Fitting an antibody to a bacterial YCII-related protein

How does a binder grip a helical surface where charged lysines and glutamates lie among small alanines and exposed hydrophobic side chains? It has to cover the nonpolar patches while leaving the charges with partners or with water. That is the problem posed by this site on a YCII-related domain-containing protein from bacteria, and the binder here is an antibody Fv.

Target: MYLFLVNYKKPLEEVEKNLEAHRAYLDKYYSLKKFIFSGRRNPRTGGCILCNASNEAEVKAIIKEDPFYFKGIADYEILDISLTKYAAGFEKFL

Starting design: VH: QVQLQQSGAELVKPGASVKISCKASGYTFTFIHYNWVKQRPGKGLEWIGQIRVGYDYTNYNGKFKGKATLTADKSSSTAYMQFSSLTSEDSAVYFCARNTFEISLLMAYWGQGTTLTVSS VL: DIQMTQTTSSLSASLGDRVSISCRASQDVSDLINWYQQKPDGTVKLLIHYNDKLASGVPSRFSGSGFGTDYSLTITNLEQEDIATYFCQQTEDTGFTFGAGTKLEIK

Computed backbone of the complex, before any changes:
Amino acid sequence: MYLFLVNYKKPLEEVEKNLEAHRAYLDKYYSLKKFIFSGRRNPRTGGCILCNASNEAEVKAIIKEDPFYFKGIADYEILDISLTKYAAGFEKFL
Amino acid sequence: QVQLQQSGAELVKPGASVKISCKASGYTFTFIHYNWVKQRPGKGLEWIGQIRVGYDYTNYNGKFKGKATLTADKSSSTAYMQFSSLTSEDSAVYFCARNTFEISLLMAYWGQGTTLTVSS
Amino acid sequence: DIQMTQTTSSLSASLGDRVSISCRASQDVSDLINWYQQKPDGTVKLLIHYNDKLASGVPSRFSGSGFGTDYSLTITNLEQEDIATYFCQQTEDTGFTFGAGTKLEIK
Repeated sequence: MYLFLVNYKKPLEEVEKNLEAHRAYLDKYYSLKKFIFSGRRNPRTGGCILCNASNEAEVKAIIKEDPFYFKGIADYEILDISLTKYAAGFEKFL
Repeated sequence: QVQLQQSGAELVKPGASVKISCKASGYTFTFIHYNWVKQRPGKGLEWIGQIRVGYDYTNYNGKFKGKATLTADKSSSTAYMQFSSLTSEDSAVYFCARNTFEISLLMAYWGQGTTLTVSS
Repeated sequence: DIQMTQTTSSLSASLGDRVSISCRASQDVSDLINWYQQKPDGTVKLLIHYNDKLASGVPSRFSGSGFGTDYSLTITNLEQEDIATYFCQQTEDTGFTFGAGTKLEIK
């Protein structure tokens, strides 16, 4: 299980110009059952994405498709998480 | 199943321009990426550039910036590569390749190649 | 850009042999490496992606392995149809760089 911290490198104006393309990218990976959730952080310095992927190579490939990434709008931090506990019902995302 | 059909062989003079097409058949999806690859006789494969049709984005090998121009027509599922100011060094076979929906970085499907000959 | 080196330009083997083709990256590519087969007629086909994942329809006698900067393609039980040139490619950086290729011949 991988948590992405998406950290903006550009002003929010540039982020917003690319937000529709970024959301389309998210929708693709929701449809592929790779993304579980995404959200905006407070204060608005970036977002986060929870990704269920097989390994680091797949994760890097998924990140490289994000318009925020390949247009240099944001950097990604990747947290590789081994789940030890979760709420009932969460197993449908595993 | 996806098939890529490239335009036919070209014989052109130095200084000319040429536009090579790559038409995809089979099912389509929103985030298609086309890659272009050069192969001179007896040489290896050289990546020219990529167009990400769904993201309206192009990326070029620095060697081909200003030389190659990549475009696509989403409605006809056709990618194009235009070369300008041709020299004998541009004589090669040119391939297009396309990704899968699942894996964007992949050159999963390849066209048959287009032979370009630049001769005086 | 990350450079990919295939030091062996050609390789001869017999039918039924096991062969390995090496590819070295100038820096860590994190298993973002693909392998391609180019037949003598010029047609190109994806064999392996993410270092060790077979593409659809590729026989299991093909396998990929390695990590970091050192990768290889292995073909077991070599068949006549395996006469081809084999290329590695990295997709870690935006150069999408190919190796120079290794030509496999049957002796």

Every structure here, and every verdict on whether binding rises, falls or holds, comes from computation rather than measurement. H: and L: mark the antibody's heavy and light chains, numbered sequentially along each, and residues without a prefix belong to the target. Each variant is made from, and compared with, the best design so far, called the reference.

1. Problem: H:Tyr55 lies against Tyr25, Glu65, Pro67 and Phe70 and hydrogen-bonds to Glu65. L:Glu92 forms a salt bridge with Lys60 and a backbone hydrogen bond with Lys64. How would you rate H:Tyr55 to Trp with L:Glu92 to Gln? Solution: Harmful to binding, most likely. The modelled antibody adopts a different pose, with the tryptophan on Leu3, Leu5 and Leu79 and the glutamine bonded to Lys9 through backbone. Removing both a hydroxyl and a charge may cost the original pose its anchors.

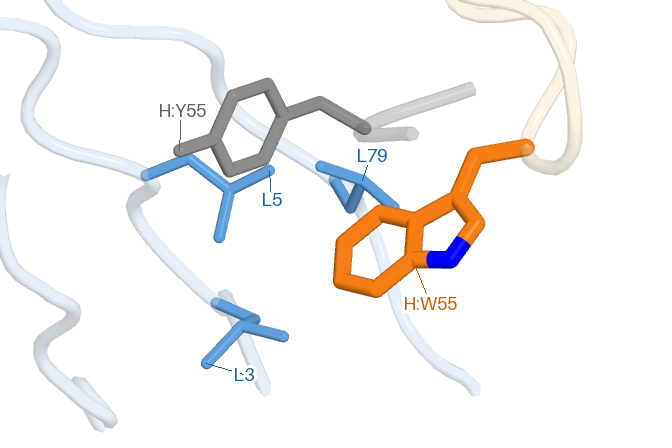
H:Tyr55 to Trp near Leu3, Leu5 and Leu79, with the old binder laid onto the new pose (old side chain gray, new orange, target blue). Each close-up shows one of several predicted models, with close polar atoms joined by dashes; only those that persist from model to model count as bonds in the text.

2. Problem: H:Phe101 rests on Lys28 and Leu32, with a backbone hydrogen bond to Lys28. H:Glu102 grazes Tyr29 and Leu32, and L:Glu92 pairs with Lys60. Do H:Phe101 to His, H:Glu102 to Trp and L:Glu92 to Trp leave binding unchanged? Solution: No, predicted binding drops steeply, and no reliable pose emerges. A more polar ring, added bulk and a lost salt bridge could each contribute.

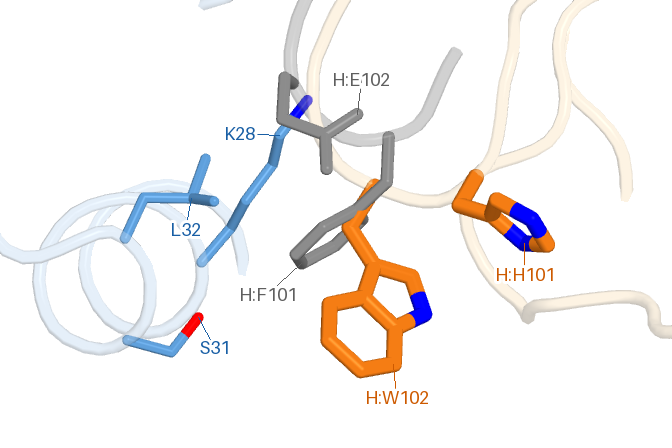
H:Glu102 to Trp and H:Phe101 to His near Lys28, Ser31 and Leu32, laid onto the reference pose.

3. Problem: H:Ile32 has no steady target contact, H:Arg52 bonds to the Lys64 backbone and touches Phe70, and H:Ser104 hydrogen-bonds to Glu65. Do H:Ile32 to Val, H:Arg52 to Ile and H:Ser104 to Pro damage binding? Solution: They don't; predicted binding is about the same, and the reference stays. The isoleucine keeps only Phe70, the proline nestles against Ala61, Ile62 and Glu65, and H:Phe31 gains Tyr25, Glu65 and Pro67. New packing may offset the two lost hydrogen bonds.

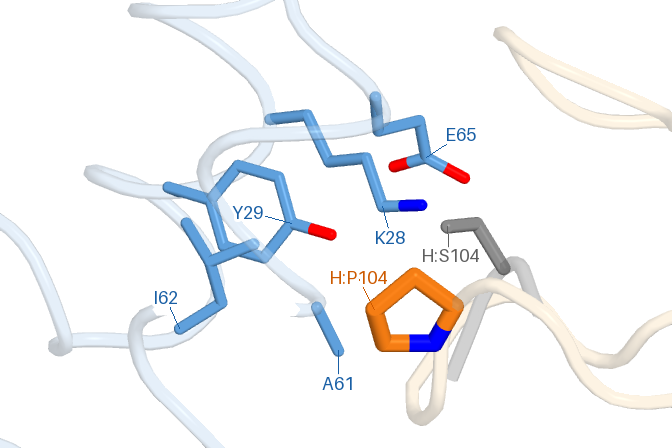
H:Ser104 to Pro beside Ala61, Ile62 and Glu65.

4. Problem: L:Tyr50 covers Ala57, Glu58 and Ala61, H:Arg52 holds Lys64 and Phe70, and H:Phe101 covers Lys28 and Leu32. How do H:Arg52 to Gln, H:Phe101 to Met and L:Tyr50 to Glu alter the interaction? Solution: It is predicted to be greatly diminished, with no dependable placement on the target. Two aromatic rings disappear, and the new glutamate may be repelled by Glu58.

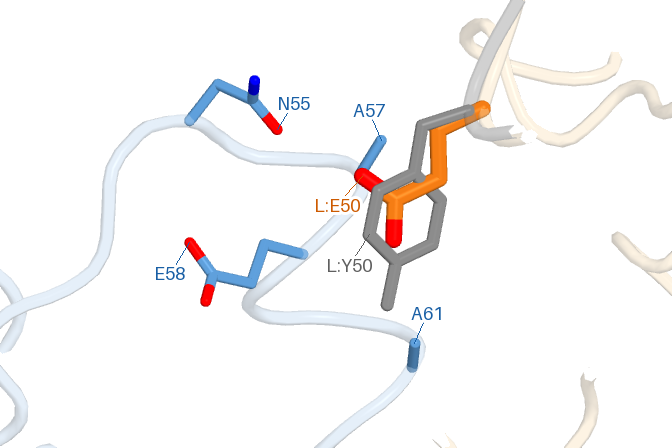
L:Tyr50 to Glu near Ala57, Glu58 and Ala61, laid onto the reference pose.

5. Problem: L:Ser30 touches and hydrogen-bonds to Lys60, while H:Phe101 sits on Lys28 and Leu32. How would you rate H:Phe101 to Val with L:Ser30 to Glu? Solution: Very harmful, most likely, and the modelled complex becomes uncertain. Valine may be too short to replace the ring, and the glutamate would put a second acid near a lysine that already has one.

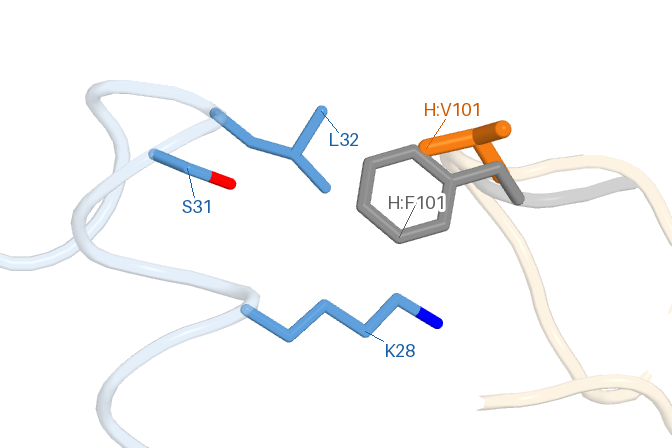
H:Phe101 to Val with Lys28, Ser31 and Leu32.

6. Problem: H:Phe31 leans on Ala24 and Lys28, L:Ser30 bonds to Lys60, and L:Tyr50 spans Ala57, Glu58 and Ala61. Do H:Phe31 to Asn, L:Ser30 to Thr and L:Tyr50 to Ser leave binding unchanged? Solution: No, computed binding falls a long way, and no pose can be trusted. Small polar groups probably cannot cover the nonpolar surface that the two rings did.

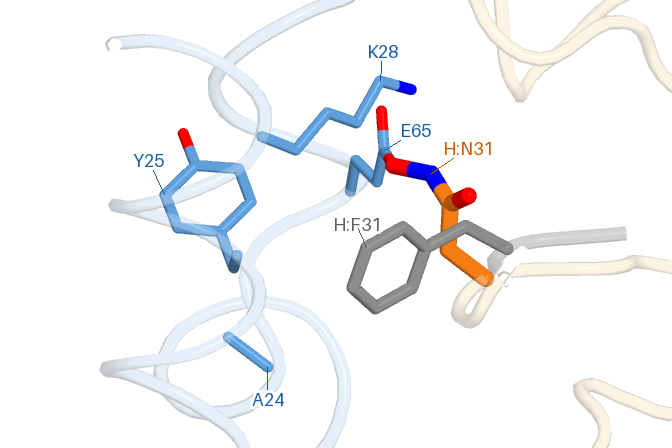
H:Phe31 to Asn with Ala24, Tyr25, Lys28 and Glu65.

7. Problem: L:Leu32 fits against Ala57 and Lys60, while L:Lys53 just brushes Asn55 and L:Thr91 just brushes Lys64. Do L:Leu32 to Phe, L:Lys53 to Ile and L:Thr91 to Tyr damage binding? Solution: They do; predicted binding suffers badly, and the antibody finds no convincing position. Two added rings may crowd the light chain's approach to the helix.

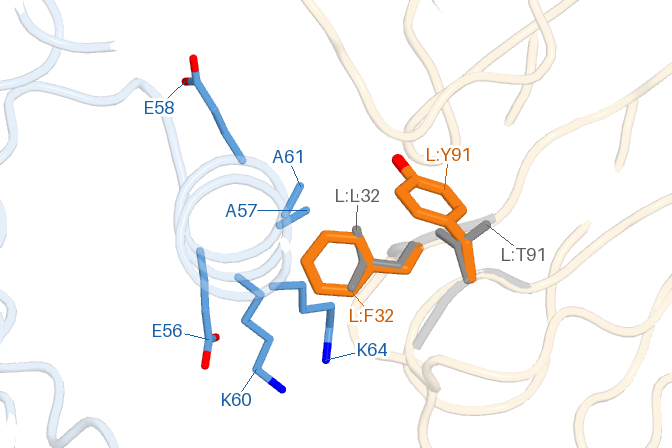
L:Leu32 to Phe and L:Thr91 to Tyr near Ala57, Lys60 and Lys64, laid onto the reference pose.

8. Problem: H:Phe31 contacts Ala24 and Lys28, H:Ser104 bonds to Glu65, and L:Ser30 bonds to Lys60. How do H:Phe31 to Leu, H:Ser104 to Pro and L:Ser30 to Asp alter the interaction? Solution: It is diminished in the prediction. The leucine meets Tyr25, and the proline again meets Ala61, Ile62 and Glu65. The aspartate forms a salt bridge with Lys60, but L:Glu92 loses its own, and L:Leu32 also loses touch with that lysine. The two acids appear to compete for one charge.

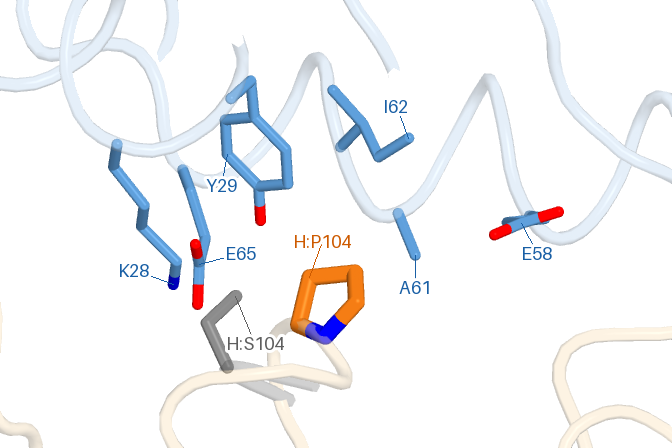
H:Ser104 to Pro among Ala61, Ile62 and Glu65.

9. Problem: H:Arg52 and H:Tyr55 both touch Phe70 and hydrogen-bond to Lys64 and Glu65 respectively, while H:Phe101 covers Lys28 and Leu32. How would you rate H:Arg52 to Leu, H:Tyr55 to Phe and H:Phe101 to Ile? Solution: Severely harmful, most likely, with no credible pose left. All three replacements are hydrophobic, but the first two cannot make side-chain hydrogen bonds, which may help fix the antibody's orientation.

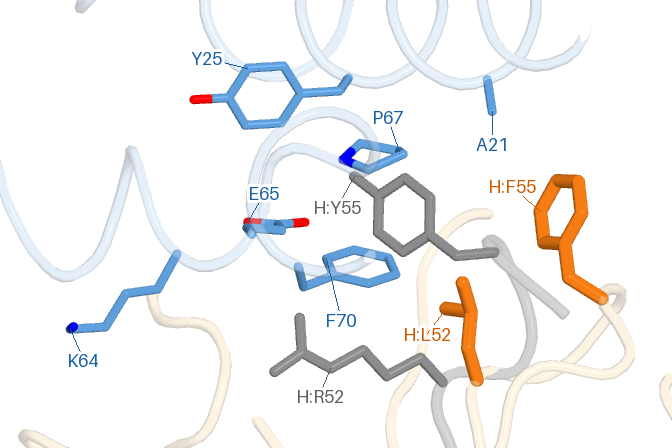
H:Tyr55 to Phe and H:Arg52 to Leu near Lys64, Glu65 and Phe70, laid onto the reference pose.

10. Problem: H:Phe31 lies on Ala24 and Lys28, whereas H:Val53 and H:Asn99 make no lasting target contact. Do H:Phe31 to Asp, H:Val53 to Pro and H:Asn99 to Asp leave binding unchanged? Solution: No, predicted binding goes down sharply, and the pose is unresolved. Aspartate gives up the ring's nonpolar cover, and the other two mutations might distort their loops.

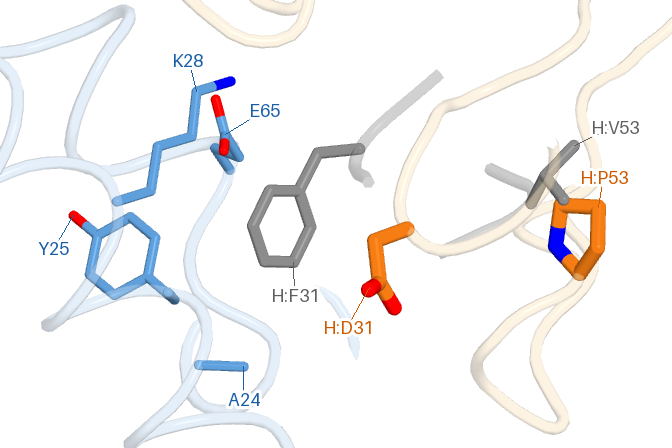
H:Phe31 to Asp with Ala24, Tyr25, Lys28 and Glu65.

11. Problem: H:Ser104 hydrogen-bonds to Glu65, L:Asp31 skims Ala57, and L:Ala55 has no steady contact. Do H:Ser104 to Pro, L:Asp31 to Gly and L:Ala55 to His damage binding? Solution: They don't; predicted binding improves, and this variant becomes the reference. The proline packs against Ala61, Ile62 and Glu65, H:Phe31 gains Tyr25 and Pro67, and H:Tyr55 adds a backbone hydrogen bond with Lys71. Proline may stiffen its loop while covering the helix. The light-chain mutations add no contacts, but their share of the gain cannot be separated out.

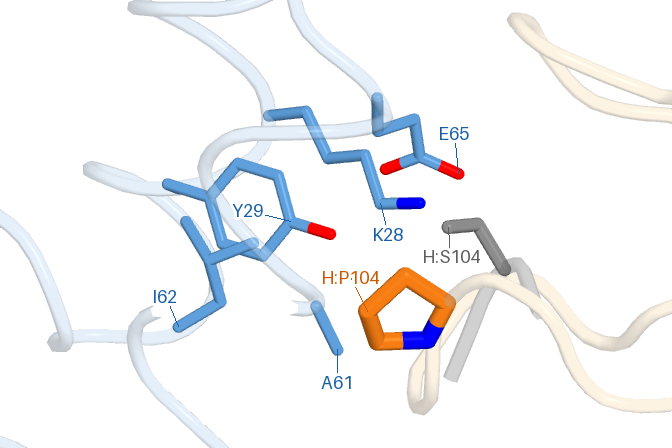
H:Ser104 to Pro with Tyr29, Ala61, Ile62 and Glu65.

12. Problem: H:Phe101 still covers Lys28 and Leu32, and L:Lys53 lightly touches Ser54 and Asn55. How do H:Phe101 to Leu and L:Lys53 to Gln alter the interaction? Solution: It is expected to weaken. The leucine keeps its packing and backbone bond with Lys28 but loses Leu32, and the glutamine only grazes Asn55. Leucine may cover this patch less fully than a flat ring.

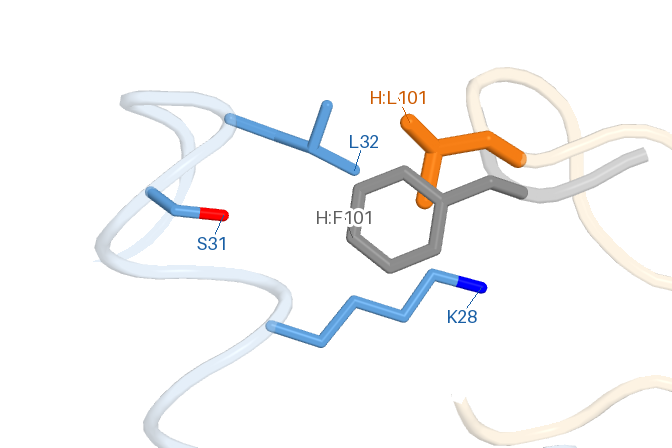
H:Phe101 to Leu beside Lys28, Ser31 and Leu32.

13. Problem: H:Phe31 now touches Ala24, Tyr25, Glu65 and Pro67, while L:Gly31 and L:Thr91 barely reach Ala57 and Lys64 respectively. How would you rate H:Phe31 to Trp, L:Gly31 to Lys and L:Thr91 to Gln? Solution: Harmful, most likely. The tryptophan trades Glu65 and Pro67 for Lys28, and H:Leu105 picks up Glu65. The light-chain replacements stay marginal, but the salt bridge from L:Glu92 to Lys60 disappears. The added lysine may disturb the local balance of charge.

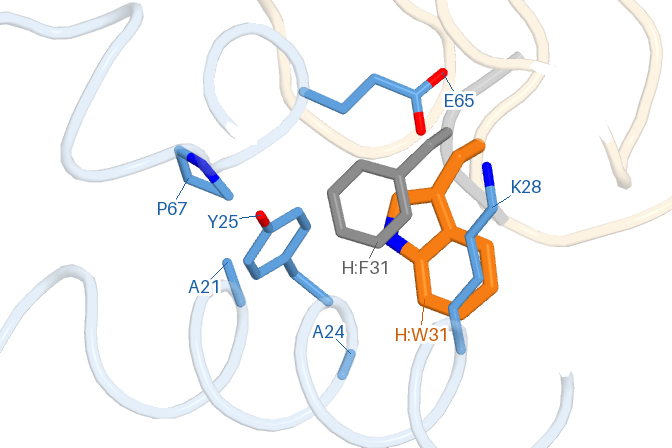
H:Phe31 to Trp among Ala24, Tyr25, Lys28, Glu65 and Pro67.

14. Problem: H:Phe31 has those same four neighbours, and L:Thr91 skims Lys64. Do H:Phe31 to Leu and L:Thr91 to Val leave binding unchanged? Solution: No, predicted binding goes up, and both mutations enter the reference. The leucine rests on Lys28 alone, and the valine still skims Lys64. H:His33 now meets Glu65, and H:Tyr55 gives up Ala21 and Lys71 but regains Tyr25 and its hydrogen bond to Glu65, while H:Pro104 loses Ile62. The smaller side chain may let the tyrosine settle, although leucine also appears in the weaker variant 8, and valine may contribute.

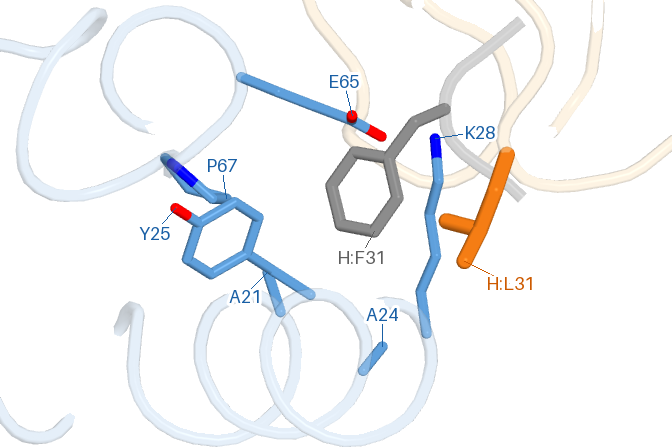
H:Phe31 to Leu among Ala24, Tyr25, Lys28, Glu65 and Pro67.

15. Problem: H:Phe101 lies across Lys28 and Leu32, and L:Ser30 hydrogen-bonds to Lys60. Do H:Phe101 to Leu and L:Ser30 to Asp damage binding? Solution: They do; computed binding suffers. The leucine again loses Leu32, and the aspartate again takes Lys60 from L:Glu92. Less cover, with one salt bridge merely exchanged for another, could explain it.

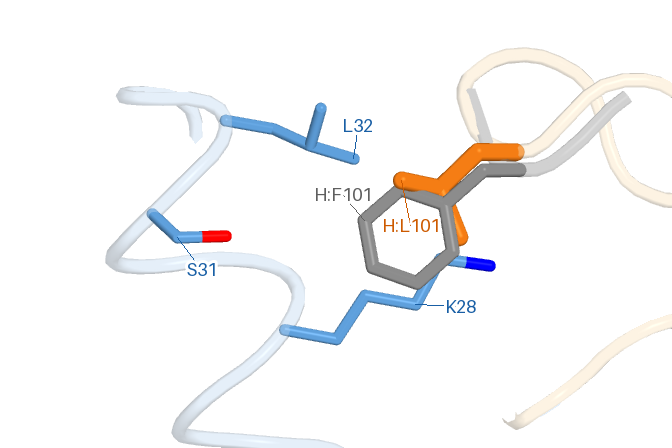
H:Phe101 to Leu with Lys28, Ser31 and Leu32.

16. Problem: H:Arg52 bonds to the Lys64 backbone and touches Phe70, and H:Phe101 covers Lys28 and Leu32. How do H:Arg52 to Met and H:Phe101 to Leu alter the interaction? Solution: It is greatly diminished in the model. The leucine keeps both partners this time, but the methionine keeps only Phe70. H:Tyr55 loses Glu65 and gains Ala21, H:His33 bonds to Glu65 instead, and H:Tyr57 reaches Lys71. Arginine may steady this region, though its loss is tolerated in variant 3, so the cost seems to depend on context.

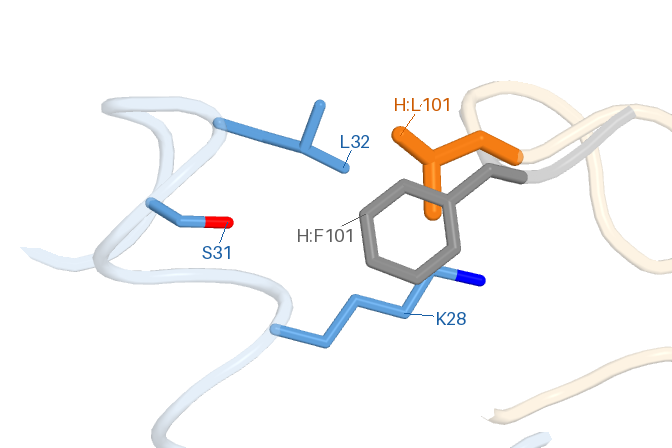
H:Phe101 to Leu near Lys28, Ser31 and Leu32.

17. Problem: H:Thr100 and H:Ile103 have no steady target contacts, and L:Ser30 bonds to Lys60. How would you rate H:Thr100 to Ala, H:Ile103 to Thr and L:Ser30 to Asp? Solution: Harmful, most likely. Neither heavy-chain replacement engages the target, though H:Leu31 gains Ala24 and H:Glu102 gains Leu32. Once more the aspartate displaces L:Glu92 from Lys60, which suggests that this lysine favors a single acidic partner.

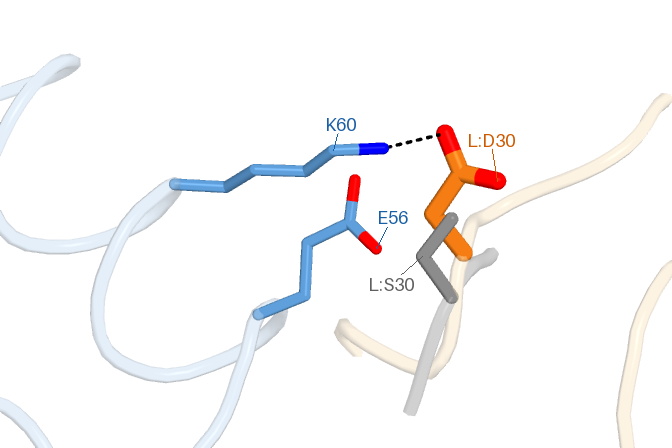
L:Ser30 to Asp with Glu56 and Lys60.

18. Problem: H:Pro104 sits against Ala61 and Glu65, and L:Leu32 now touches Ala57 and Lys64. Do H:Pro104 to Leu and L:Leu32 to Gly leave binding unchanged? Solution: No, predicted binding falls steeply, and no reliable complex is modelled. Leucine may loosen or crowd the heavy-chain loop, while glycine probably leaves a gap against the helix.

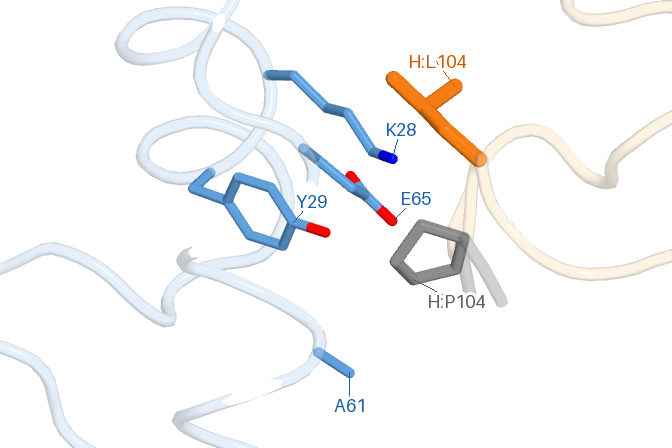
H:Pro104 to Leu with Lys28, Tyr29, Ala61 and Glu65.

The best design overall is variant 14, which has a confidently modelled interface and is predicted to bind far better than the start. It carries H:Phe31 to Leu, H:Ser104 to Pro, L:Asp31 to Gly, L:Ala55 to His and L:Thr91 to Val.

Final design: VH: QVQLQQSGAELVKPGASVKISCKASGYTFTLIHYNWVKQRPGKGLEWIGQIRVGYDYTNYNGKFKGKATLTADKSSSTAYMQFSSLTSEDSAVYFCARNTFEIPLLMAYWGQGTTLTVSS VL: DIQMTQTTSSLSASLGDRVSISCRASQDVSGLINWYQQKPDGTVKLLIHYNDKLHSGVPSRFSGSGFGTDYSLTITNLEQEDIATYFCQQVEDTGFTFGAGTKLEIK

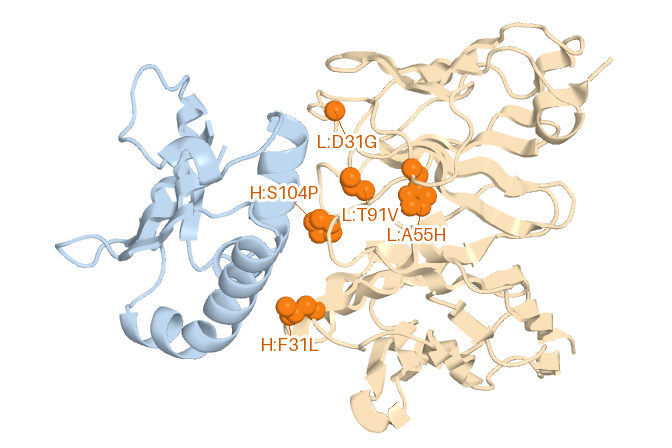
The final complex, with the target pale blue, the binder pale orange and side chains that differ from the start as orange spheres.

What, then, does this target want? Every variant combines mutations, so the preferences at single positions are inferences. The predictions favor nonpolar cover of the right size: a phenylalanine ring at H:101 over Lys28 and Leu32, leucine at H:31 beside Lys28, and a compact proline at H:104 against Ala61 and Glu65. H:Leu105, L:Leu32 and L:Tyr50 complete the packing around Ala57, Ala61 and Lys64, and H:Tyr57 rests on Phe70.

They also favor keeping a few polar anchors. H:Tyr55 offers a ring to Tyr25, Pro67 and Phe70 and a hydroxyl to Glu65, which H:His33 also touches. H:Arg52 reaches the Lys64 backbone, and Lys60 pairs with one acid, L:Glu92, supported by a neutral L:Ser30.

They disfavor a second acid at L:30, replacement of H:Phe101, small polar or acidic residues at H:31 and L:50, and added bulk or an empty space around L:32.